The target is an ArsR-family transcriptional regulator from Desulfovibrionaceae.

Target sequence (residues named without a prefix): MHLMEQLAERLKGLSDPTRLRLLALLDCGELCICDLMEALSLPQSKVSRHMSFLKKSGWVTSHRKGKWVYYTLADPDDQLQVAILTTLREYLPNLAVGAEDHERLKQYLKIKNADSCG

Starting antibody Fv (heavy chain H: and light chain L:, each numbered sequentially): VH: EVQLVESGGALVQPGRSLRLSCAASGFTFEGASMHWVRQAPGKGLEWVSGIEFPPSRVGYADSVKGRFTISRDNAKNSLYLQVNSLRAEDTALYYCVKEGPDPDDEYEDDFGMLYWGQGTLVTVSS VL: DIVMTQFPLSLPVTPGEPASISCRSSQSLEDSDGISLLDWYLQKPGQSPQLLIYLASNRASGVPDRFSGSGSGTDFTLKISRVEAEDVGVYYCMQTVGPYTFGQGTRLEIK

Co-folded model of the target and the binder:
């Protein structure tokens, strides 16, 4: 894949409101699928598809922790990706929908069973 | 290997209730999206209800809303369908179904209703 | 509810020849990314249904490559490039946009 095509594919990962909301949530740290579902009020199948797109686009990574899979923001691998991620992390919290998502997440995390996810 | 074994189907009169059960094994049950799908004798497939894992989200077909209740018991690896106020049109073979991918499986690629049991027969007749 | 309509309802086929089954939805099945939320299932005689195709065009694990899915929006097609005796059964499309609904089924039989 040429570098211009690679950049275009990476940027397509960001061109969706749901994926931007997911990135904003992951700025708080690692989260599992059910955290993301609750914060966005979306079904598992939709969240899973968006997370797969973000993984393929290089914006998130995942790892298994016990019996559950957790997601984090990927470490950027070039200067342009660093700049984009830094800008998004500064800008997205200022959006009203992002604040609502974070509030739902906070409320869920307060009542969440420590060993439940997914 | 994934196994889904349904039970609880019976011959009953209209207006009665049954509890259908599905014993699951071979996967992390509490992480799975599970469904009930029914098939009237000689007819096509009809989705009845689905349940996701936490927060538990449930869905129902319009034909069963208010009468049927899906639930799960993660300690027993069991899915349930409480079927109340049964009608003749509820006569069907009821399948337990596991949908993928699992939220706890990083590498499972397939979406859709991946695993089906053999079904348990509910017959409602006067 | 989203209505799923299949054509034909009965499909007699000579072994070795191609088959094509159509599925139409009463509204678009595309999500916000343009992915069509449409699956295909086969129920062989006396068996439980099995997944063939998910998300309109992705072949499920273990499904022979003679099966292919295509289409978008409201119109979808399942093709079998060369029908074999083991392909006999009833084929169903299913949408997952709203409360899940199946098409009526297409019965494929060997002539």
């Amino acid at each position: 894949m040429h570098l211009m095509e690679q950049l275009a594919e990476r940027l397509k990962g960001l061109s969706d409101p749901t994926r931007l909301r997911l990135l904003a949530l992951l700025d708080c740290g690692e989260l599992c699928i059910c955290d993301l579902m609750e914060a966005l009020s979306l079904p598992q199948s939709k969240v899973s598809r968006h997370m797969s797109f973000l993984k393929k686009s290089g914006w998130v990574t995942s790892h298994r922790k016990g019996k559950w899979v957790y997601y984090t923001l990927a470490d950027p691998d070039d200067q342009l990706q660093v700049a984009i991620l830094t800008t998004l992390r500064e800008y997205l919290p200022n959006l009203a929908v992002g604040a609502e998502d974070h509030e739902r997440l906070k409320q869920y995390l307060k009542i969440k069973n420590a060993d439940s996810c997914g | 290997e994934v196994q889904l074994v349904e039970s609880g189907g019976a011959l009953v009169q209209p207006g009665r209730s049954l509890r259908l059960s599905c014993a699951a094994s071979g996967f992390t049950f509490e992480g799975a999206s599970m469904h009930w799908v029914r098939q009237a004798p000689g007819k096509g497939l009809e989705w009845v209800s689905g349940i996701e894992f936490p927060p538990s989200r449930v869905g129902y077909a319009d034909s069963v809303k208010g009468r049927f209740t899906i639930s799960r018991d993660n300690a027993k690896n069991s899915l349930y369908l409480q079927v109340n106020s049964l009608r003749a049109e509820d006569t069907a073979l009821y399948y337990c179904v596991k949908e993928g991918p699992d939220p706890d499986d990083e590498y499972e690629d397939d979406f859709g209703m991946l695993y089906w049991g053999q079904g348990t027969l509910v017959t409602v007749s006067s | 509810d989203i209505v799923m309509t299949q054509f034909p309802l009965s499909l007699p086929v000579t072994p070795g020849e191609p088959a094509s089954i159509s599925c139409r939805s009463s509204q678009s099945l595309e999500d916000s990314d343009g992915i069509s939320l449409l699956d295909w299932y086969l129920q062989k005689p006396g068996q439980s249904p099995q997944l063939l195709i998910y998300l309109a065009s992705n072949r499920a694990s273990g499904v022979p490559d003679r099966f292919s899915g295509s289409g978008s929006g409201t119109d979808f097609t399942l093709k079998i490039s060369r029908v074999e005796a083991e392909d006999v059964g009833v084929y169903y499309c299913m949408q997952t946009v709203g409360p899940y609904t199946f098409g009526q089924g297409t019965r494929l039989e060997i002539k």

All structures and binding effects here are computed predictions, not measurements.

## Variant 1: CDR-L1 and CDR-L2

Would L:D33N and L:L37Y in CDR-L1, with L:L55S in CDR-L2, be a step backward? The starting design, our first parent, has no reliable pose, so its contacts are unknown.

Result: Yes, predicted binding worsens. The variant gives up a negative charge and two leucines, but its pose is also uncertain, so contacts cannot explain the decline.

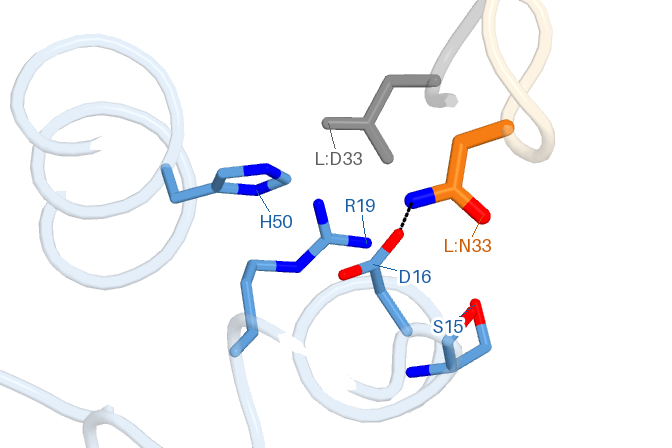
L:D33N near target Asp16, Arg19 and His50, with the old side chain gray, the new one orange and target residues blue. The close-ups each come from a single predicted structure, whose polar contacts are dashed; only those that persist from model to model count as bonds in the text.

## Variant 2: CDR-H3

Does H:F111Y, which adds a hydroxyl to a ring with no established partners, cost us anything in binding?

Result: Yes, predicted binding weakens, and the parent stays. The position appears to prefer phenylalanine, though no dependable pose shows why.

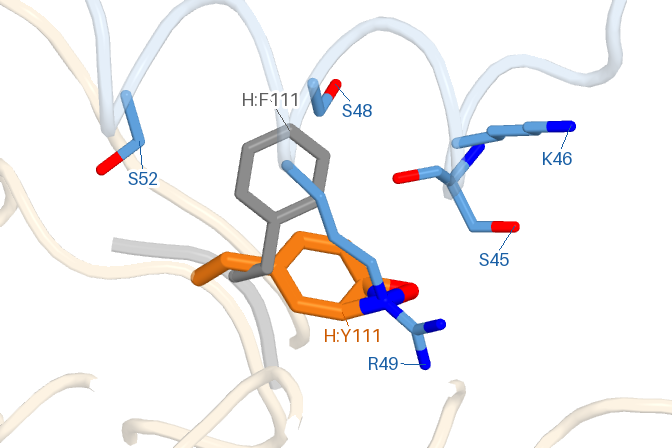
H:F111Y near target Ser48, Arg49 and Ser52, with the parent overlaid on the variant's pose.

## Variant 3: CDR-H1 and CDR-L1

Would ordering H:E30P and H:S33F in CDR-H1, with L:D31N in CDR-L1, give me a better binder? None of the old residues can be placed reliably against the target.

Result: No, it is expected to be a worse one. Two acidic groups go, and a rigid proline and a bulky ring arrive, but their effects cannot be separated and the pose remains unresolved.

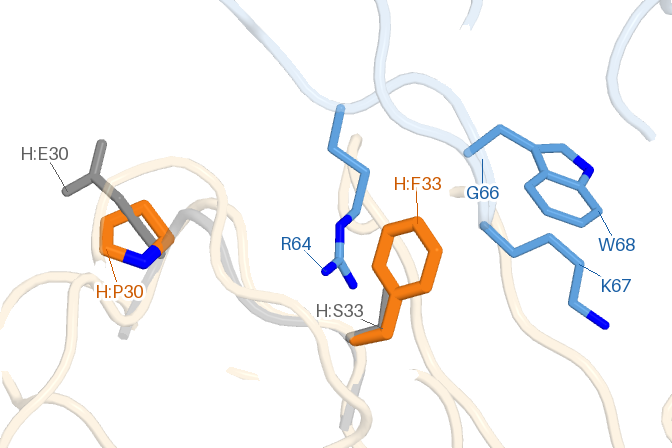
H:S33F and H:E30P near target Arg64, Lys67 and Trp68, with the parent overlaid on the variant's pose.

## Variant 4: CDR-H1, CDR-H3 and CDR-L1

Does binding rise after H:S33N, H:E106Y and L:S32D, one change in each of these loops? What the old residues touch is unknown.

Result: No, predicted binding stays about flat. There is still no trustworthy pose to interpret, and the parent is kept.

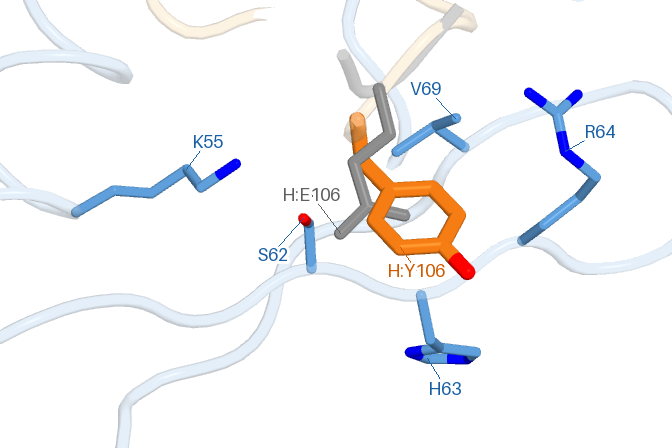
H:E106Y near target Lys55, Ser62, Arg64 and Val69.

## Variant 5: CDR-H1, CDR-H2 and CDR-L1

Could you please tell me whether combining H:T28W, H:F53Q and L:D31Y loses or gains affinity? These changes add two aromatic side chains and remove another, all at positions without known contacts.

Result: It loses predicted affinity and is dropped. With the pose unsettled, the cause is unclear.

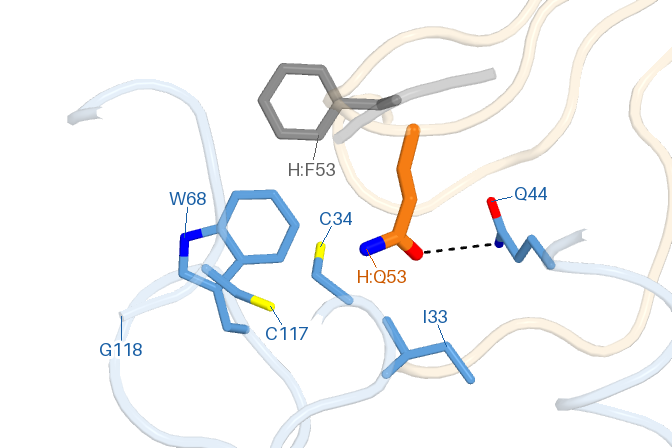
H:F53Q near target Ile33, Cys34, Gln44 and Trp68.

## Variant 6: CDR-H2 and CDR-L2

Is the variant with H:R57N and L:L55D predicted to bind more strongly? Neither old residue has an identifiable partner in the parent.

Result: Yes, it appears to, and it becomes the parent. A credible pose emerges in which L:Asp55 forms a salt bridge with target Arg49, while H:Asn57 only grazes Pro43. Pairing a charge that leucine could not is a plausible reason, although removing H:Arg57 may also help on a surface rich in basic residues.

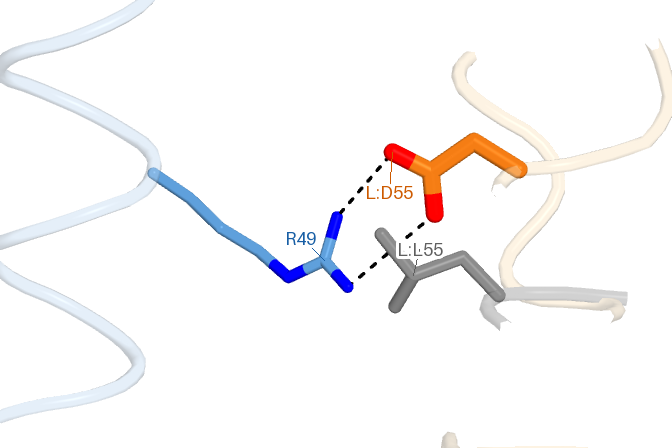
L:L55D beside target Arg49.

## Variant 7: CDR-H2

Would H:F53T be a step backward for this binder? The parent's H:Phe53 rests against target Met37.

Result: No, the prediction is more like standing still, and the parent stays. The smaller threonine merely brushes Met37 and Gln44, and H:Glu106 stops packing against Val69. The contacts do not explain why these losses are tolerated.

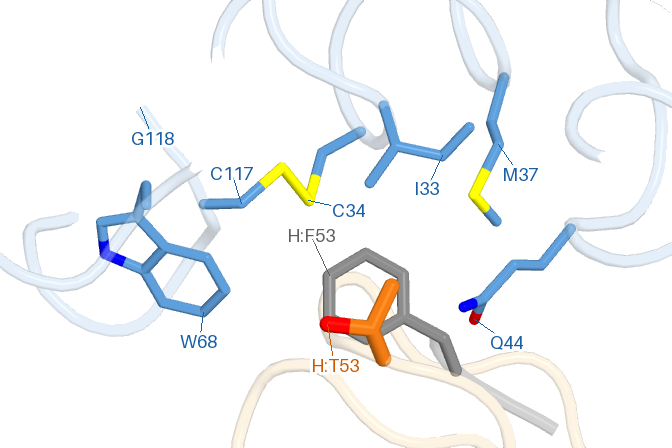
H:F53T near target Cys34, Met37 and Gln44.

## Variant 8: CDR-H3

Do H:P103L, H:D104T and H:Y107D cost us anything in binding? H:Pro103 and H:Asp104 lie against target Trp68, and the latter also has a backbone hydrogen bond to Arg64. H:Tyr107 makes no lasting contact.

Result: No, predicted binding improves greatly, and all three changes enter the parent. H:Leu103 nestles against Ile33, Trp68 and Cys117, and its backbone hydrogen-bonds to that of Val69. H:Thr104 keeps the old contacts and adds Lys67, while H:Asp107 remains unengaged. Elsewhere, H:Glu106 gains a hydrogen bond to Ser62, and Lys46 gains one to L:Ser32 plus a salt bridge to L:Asp33. L:Asp33 leaves target Arg19 and Phe53, and H:Thr28 leaves Trp68.

Leucine offers more hydrophobic reach and the backbone NH that proline lacks. That may explain part of the gain, but no change is tested alone.

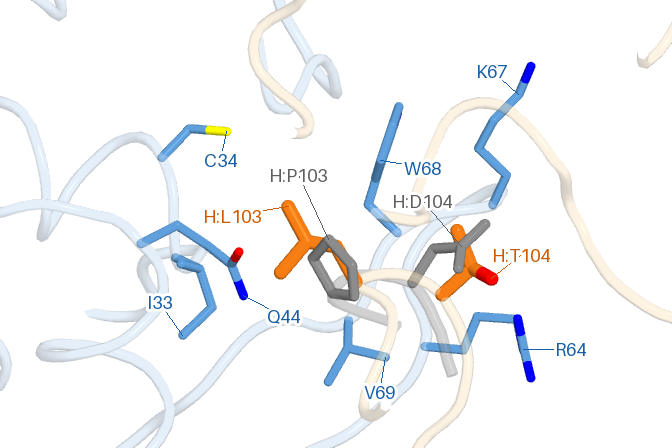
H:P103L and H:D104T near target Ile33, Arg64, Lys67, Trp68 and Val69.

## Variant 9: CDR-H1 and CDR-H2

Would ordering H:G31A with H:P54V give me a better binder than I have now? H:Gly31 just reaches target Trp68, and H:Pro54 sits against Met37.

Result: No, it is predicted to be worse, so the parent stands. H:Ala31 packs against Trp68, but H:Val54 finds no stable partner. Losing proline's contact or its restraint on the loop may outweigh the added methyl contact.

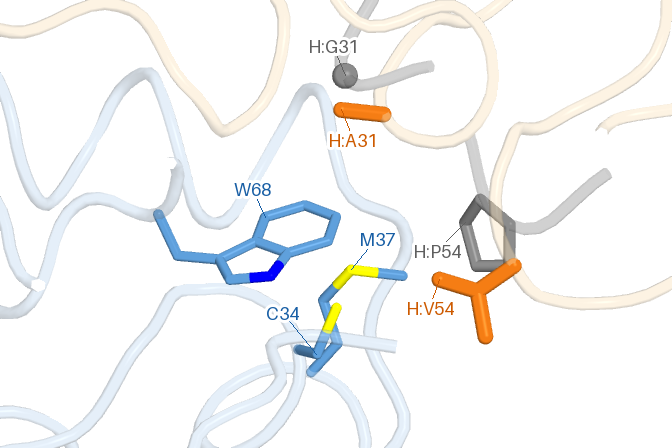
H:P54V and H:G31A near target Cys34, Met37 and Trp68.

## Variant 10: CDR-H3 and CDR-L1

Does binding rise after H:F111W, L:D31Y and L:D33T? H:Phe111 lies across target Ser48, Arg49 and Ser52, and L:Asp31 skims Lys46. L:Asp33 forms a salt bridge with Lys46 and both packs against and hydrogen-bonds to His50, though it sits near the like charge of Asp16.

Result: No, predicted binding falls, and the changes are dropped. H:Trp111 keeps the same partners, L:Tyr31 packs and hydrogen-bonds with Lys46 and His50, and contacts appear elsewhere with Gln44 and Arg49. However, L:Thr33 disengages and L:Ser32 loses its bond to Lys46. The new neutral contacts may not repay the lost charge pairing.

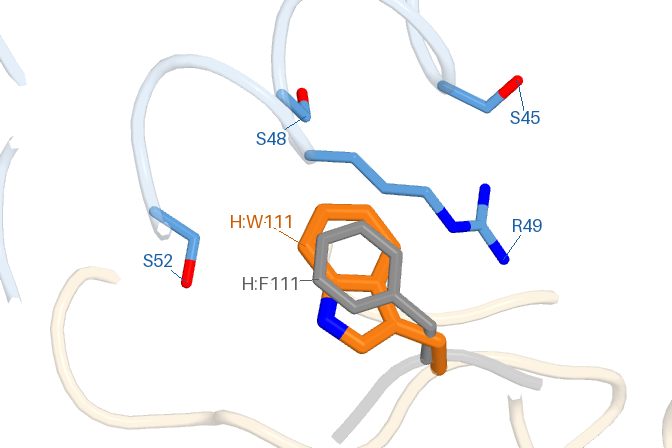
H:F111W near target Ser45, Ser48, Arg49 and Ser52.

## Variant 11: CDR-H2 and CDR-H3

Could you tell me whether H:P54S with H:L103I loses or gains affinity relative to the parent? H:Pro54 touches target Met37, while H:Leu103 touches Ile33, Trp68 and Cys117 and bonds to the Val69 backbone.

Result: It loses predicted affinity and is set aside. H:Ser54 holds no contact. H:Ile103 retains the packing and adds Gln44 but loses the Val69 bond, and H:Glu106 loses its bond to Ser62. Isoleucine's branch near the backbone may disturb the loop, though the serine could equally be responsible.

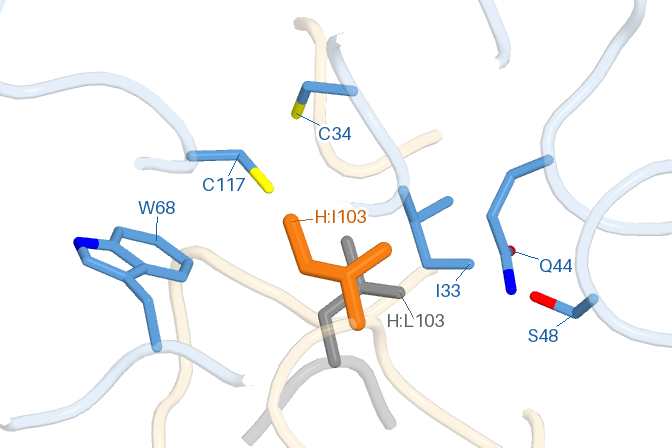
H:L103I near target Ile33, Gln44, Trp68 and Cys117.

## Variant 12: CDR-H2

Is H:P54R, which replaces the proline resting on target Met37, predicted to bind more strongly?

Result: Yes, modelled binding strengthens, and this becomes the parent. H:Arg54 lies against Cys34 and forms a salt bridge with Glu38. Its length and positive charge probably supply what the short, neutral valine and serine could not.

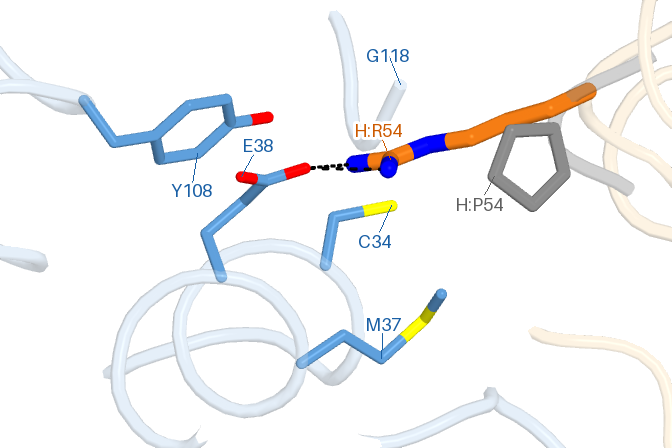
H:P54R near target Cys34, Met37 and Glu38.

## Variant 13: CDR-L1

Would L:L37D be a step backward? L:Leu37 makes only glancing contact with target Arg49.

Result: Yes, computed binding worsens, so leucine stays. L:Asp37 forms a salt bridge with Lys46, and some packing is gained nearby, but Lys46 loses its hydrogen bond to L:Ser32 and its salt bridge to L:Asp33. The new acid seems to compete for an already well-paired lysine.

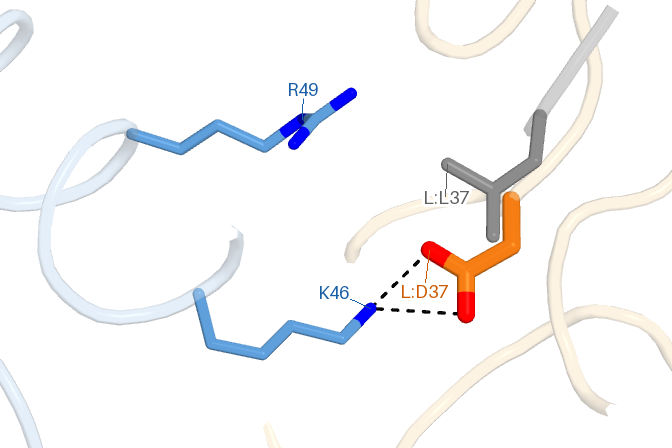
L:L37D near target Lys46 and Arg49.

## Variant 14: CDR-H3 and CDR-L1

Do H:F111Y and L:S32T cost us anything in binding? H:Phe111 covers target Ser48, Arg49 and Ser52, and L:Ser32 hydrogen-bonds to Lys46.

Result: Yes, the predicted loss is large, and the parent is kept. H:Tyr111 hydrogen-bonds to the Ser48 backbone but leaves Ser52. L:Thr32 keeps its bond, yet L:Asp31 and L:Asp33 both lose salt bridges to Lys46, with L:Asp31 now simply packing against it. The hydroxyl may shift the ring, consistent with variant 2, while threonine may disturb the acidic loop.

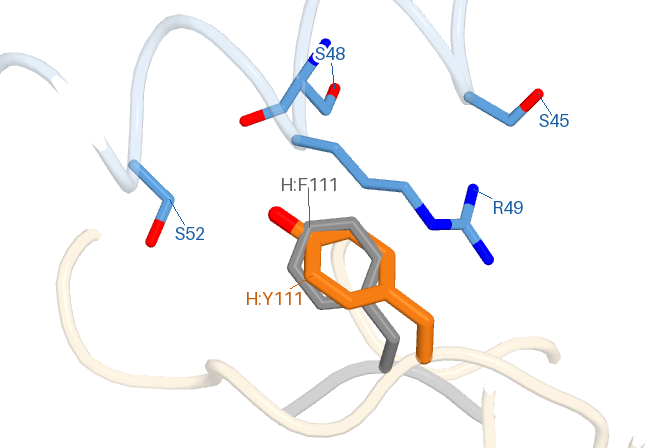
H:F111Y near target Ser45, Ser48, Arg49 and Ser52.

## Variant 15: CDR-H2 and CDR-L3

Would ordering H:S56D with L:V97F give me a better binder? Neither old residue consistently touches the target.

Result: No, it is predicted to be about equivalent, and the parent stays. Neither new residue engages the target. H:Asp109 gains a salt bridge with Lys55 while H:Glu106 loses its bond to Ser62, which may be an even trade.

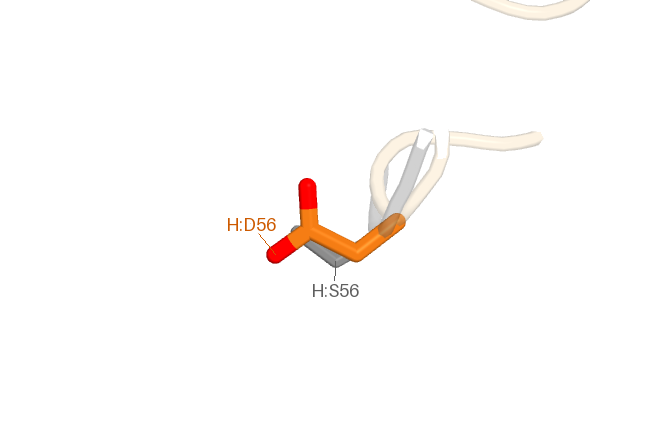
H:S56D, with no target residue close enough to draw.

## What the target wants

The best design is variant 12, predicted to bind far better than the start. It carries H:P54R, H:R57N, H:P103L, H:D104T, H:Y107D and L:L55D.

Final sequence: VH: EVQLVESGGALVQPGRSLRLSCAASGFTFEGASMHWVRQAPGKGLEWVSGIEFRPSNVGYADSVKGRFTISRDNAKNSLYLQVNSLRAEDTALYYCVKEGPDLTDEDEDDFGMLYWGQGTLVTVSS VL: DIVMTQFPLSLPVTPGEPASISCRSSQSLEDSDGISLLDWYLQKPGQSPQLLIYDASNRASGVPDRFSGSGSGTDFTLKISRVEAEDVGVYYCMQTVGPYTFGQGTRLEIK

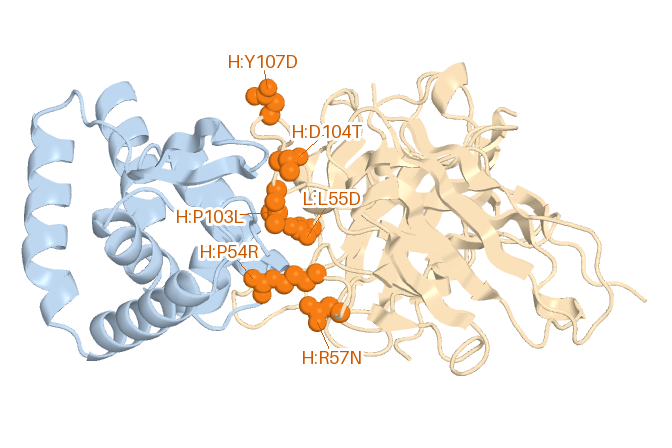
The final complex, with the target pale blue, the binder pale orange and side chains that differ from the start as orange spheres.

In CDR-H3, the predictions favor close packing and backbone pairing. Hydrophobic H:Leu103 meets target Ile33, Gln44 and Trp68 and bonds to Val69, with H:Thr104 against Lys67 and Trp68. H:Glu106 hydrogen-bonds to Lys55 and Ser62, and the plain ring of H:Phe111 covers Ser48, Arg49 and Ser52.

Around that loop they favor complementary charges: a long basic side chain at H:54 for Glu38, and acids at H:30 for Lys67, at L:55 for Arg49, and at L:31 and L:33, flanking L:Ser32, for Lys46. H:Phe53 contacts Cys34, Met37 and Gln44, though an earlier parent tolerates threonine there.

The predictions argue against tyrosine at H:111 and a competing acid at L:37. Less certainly, since these changes come in combinations, they disfavor valine or serine at H:54, isoleucine at H:103, tryptophan at H:111 and removal of the CDR-L1 acids. New contacts appear to be a poor trade when they displace the pairing around Lys46.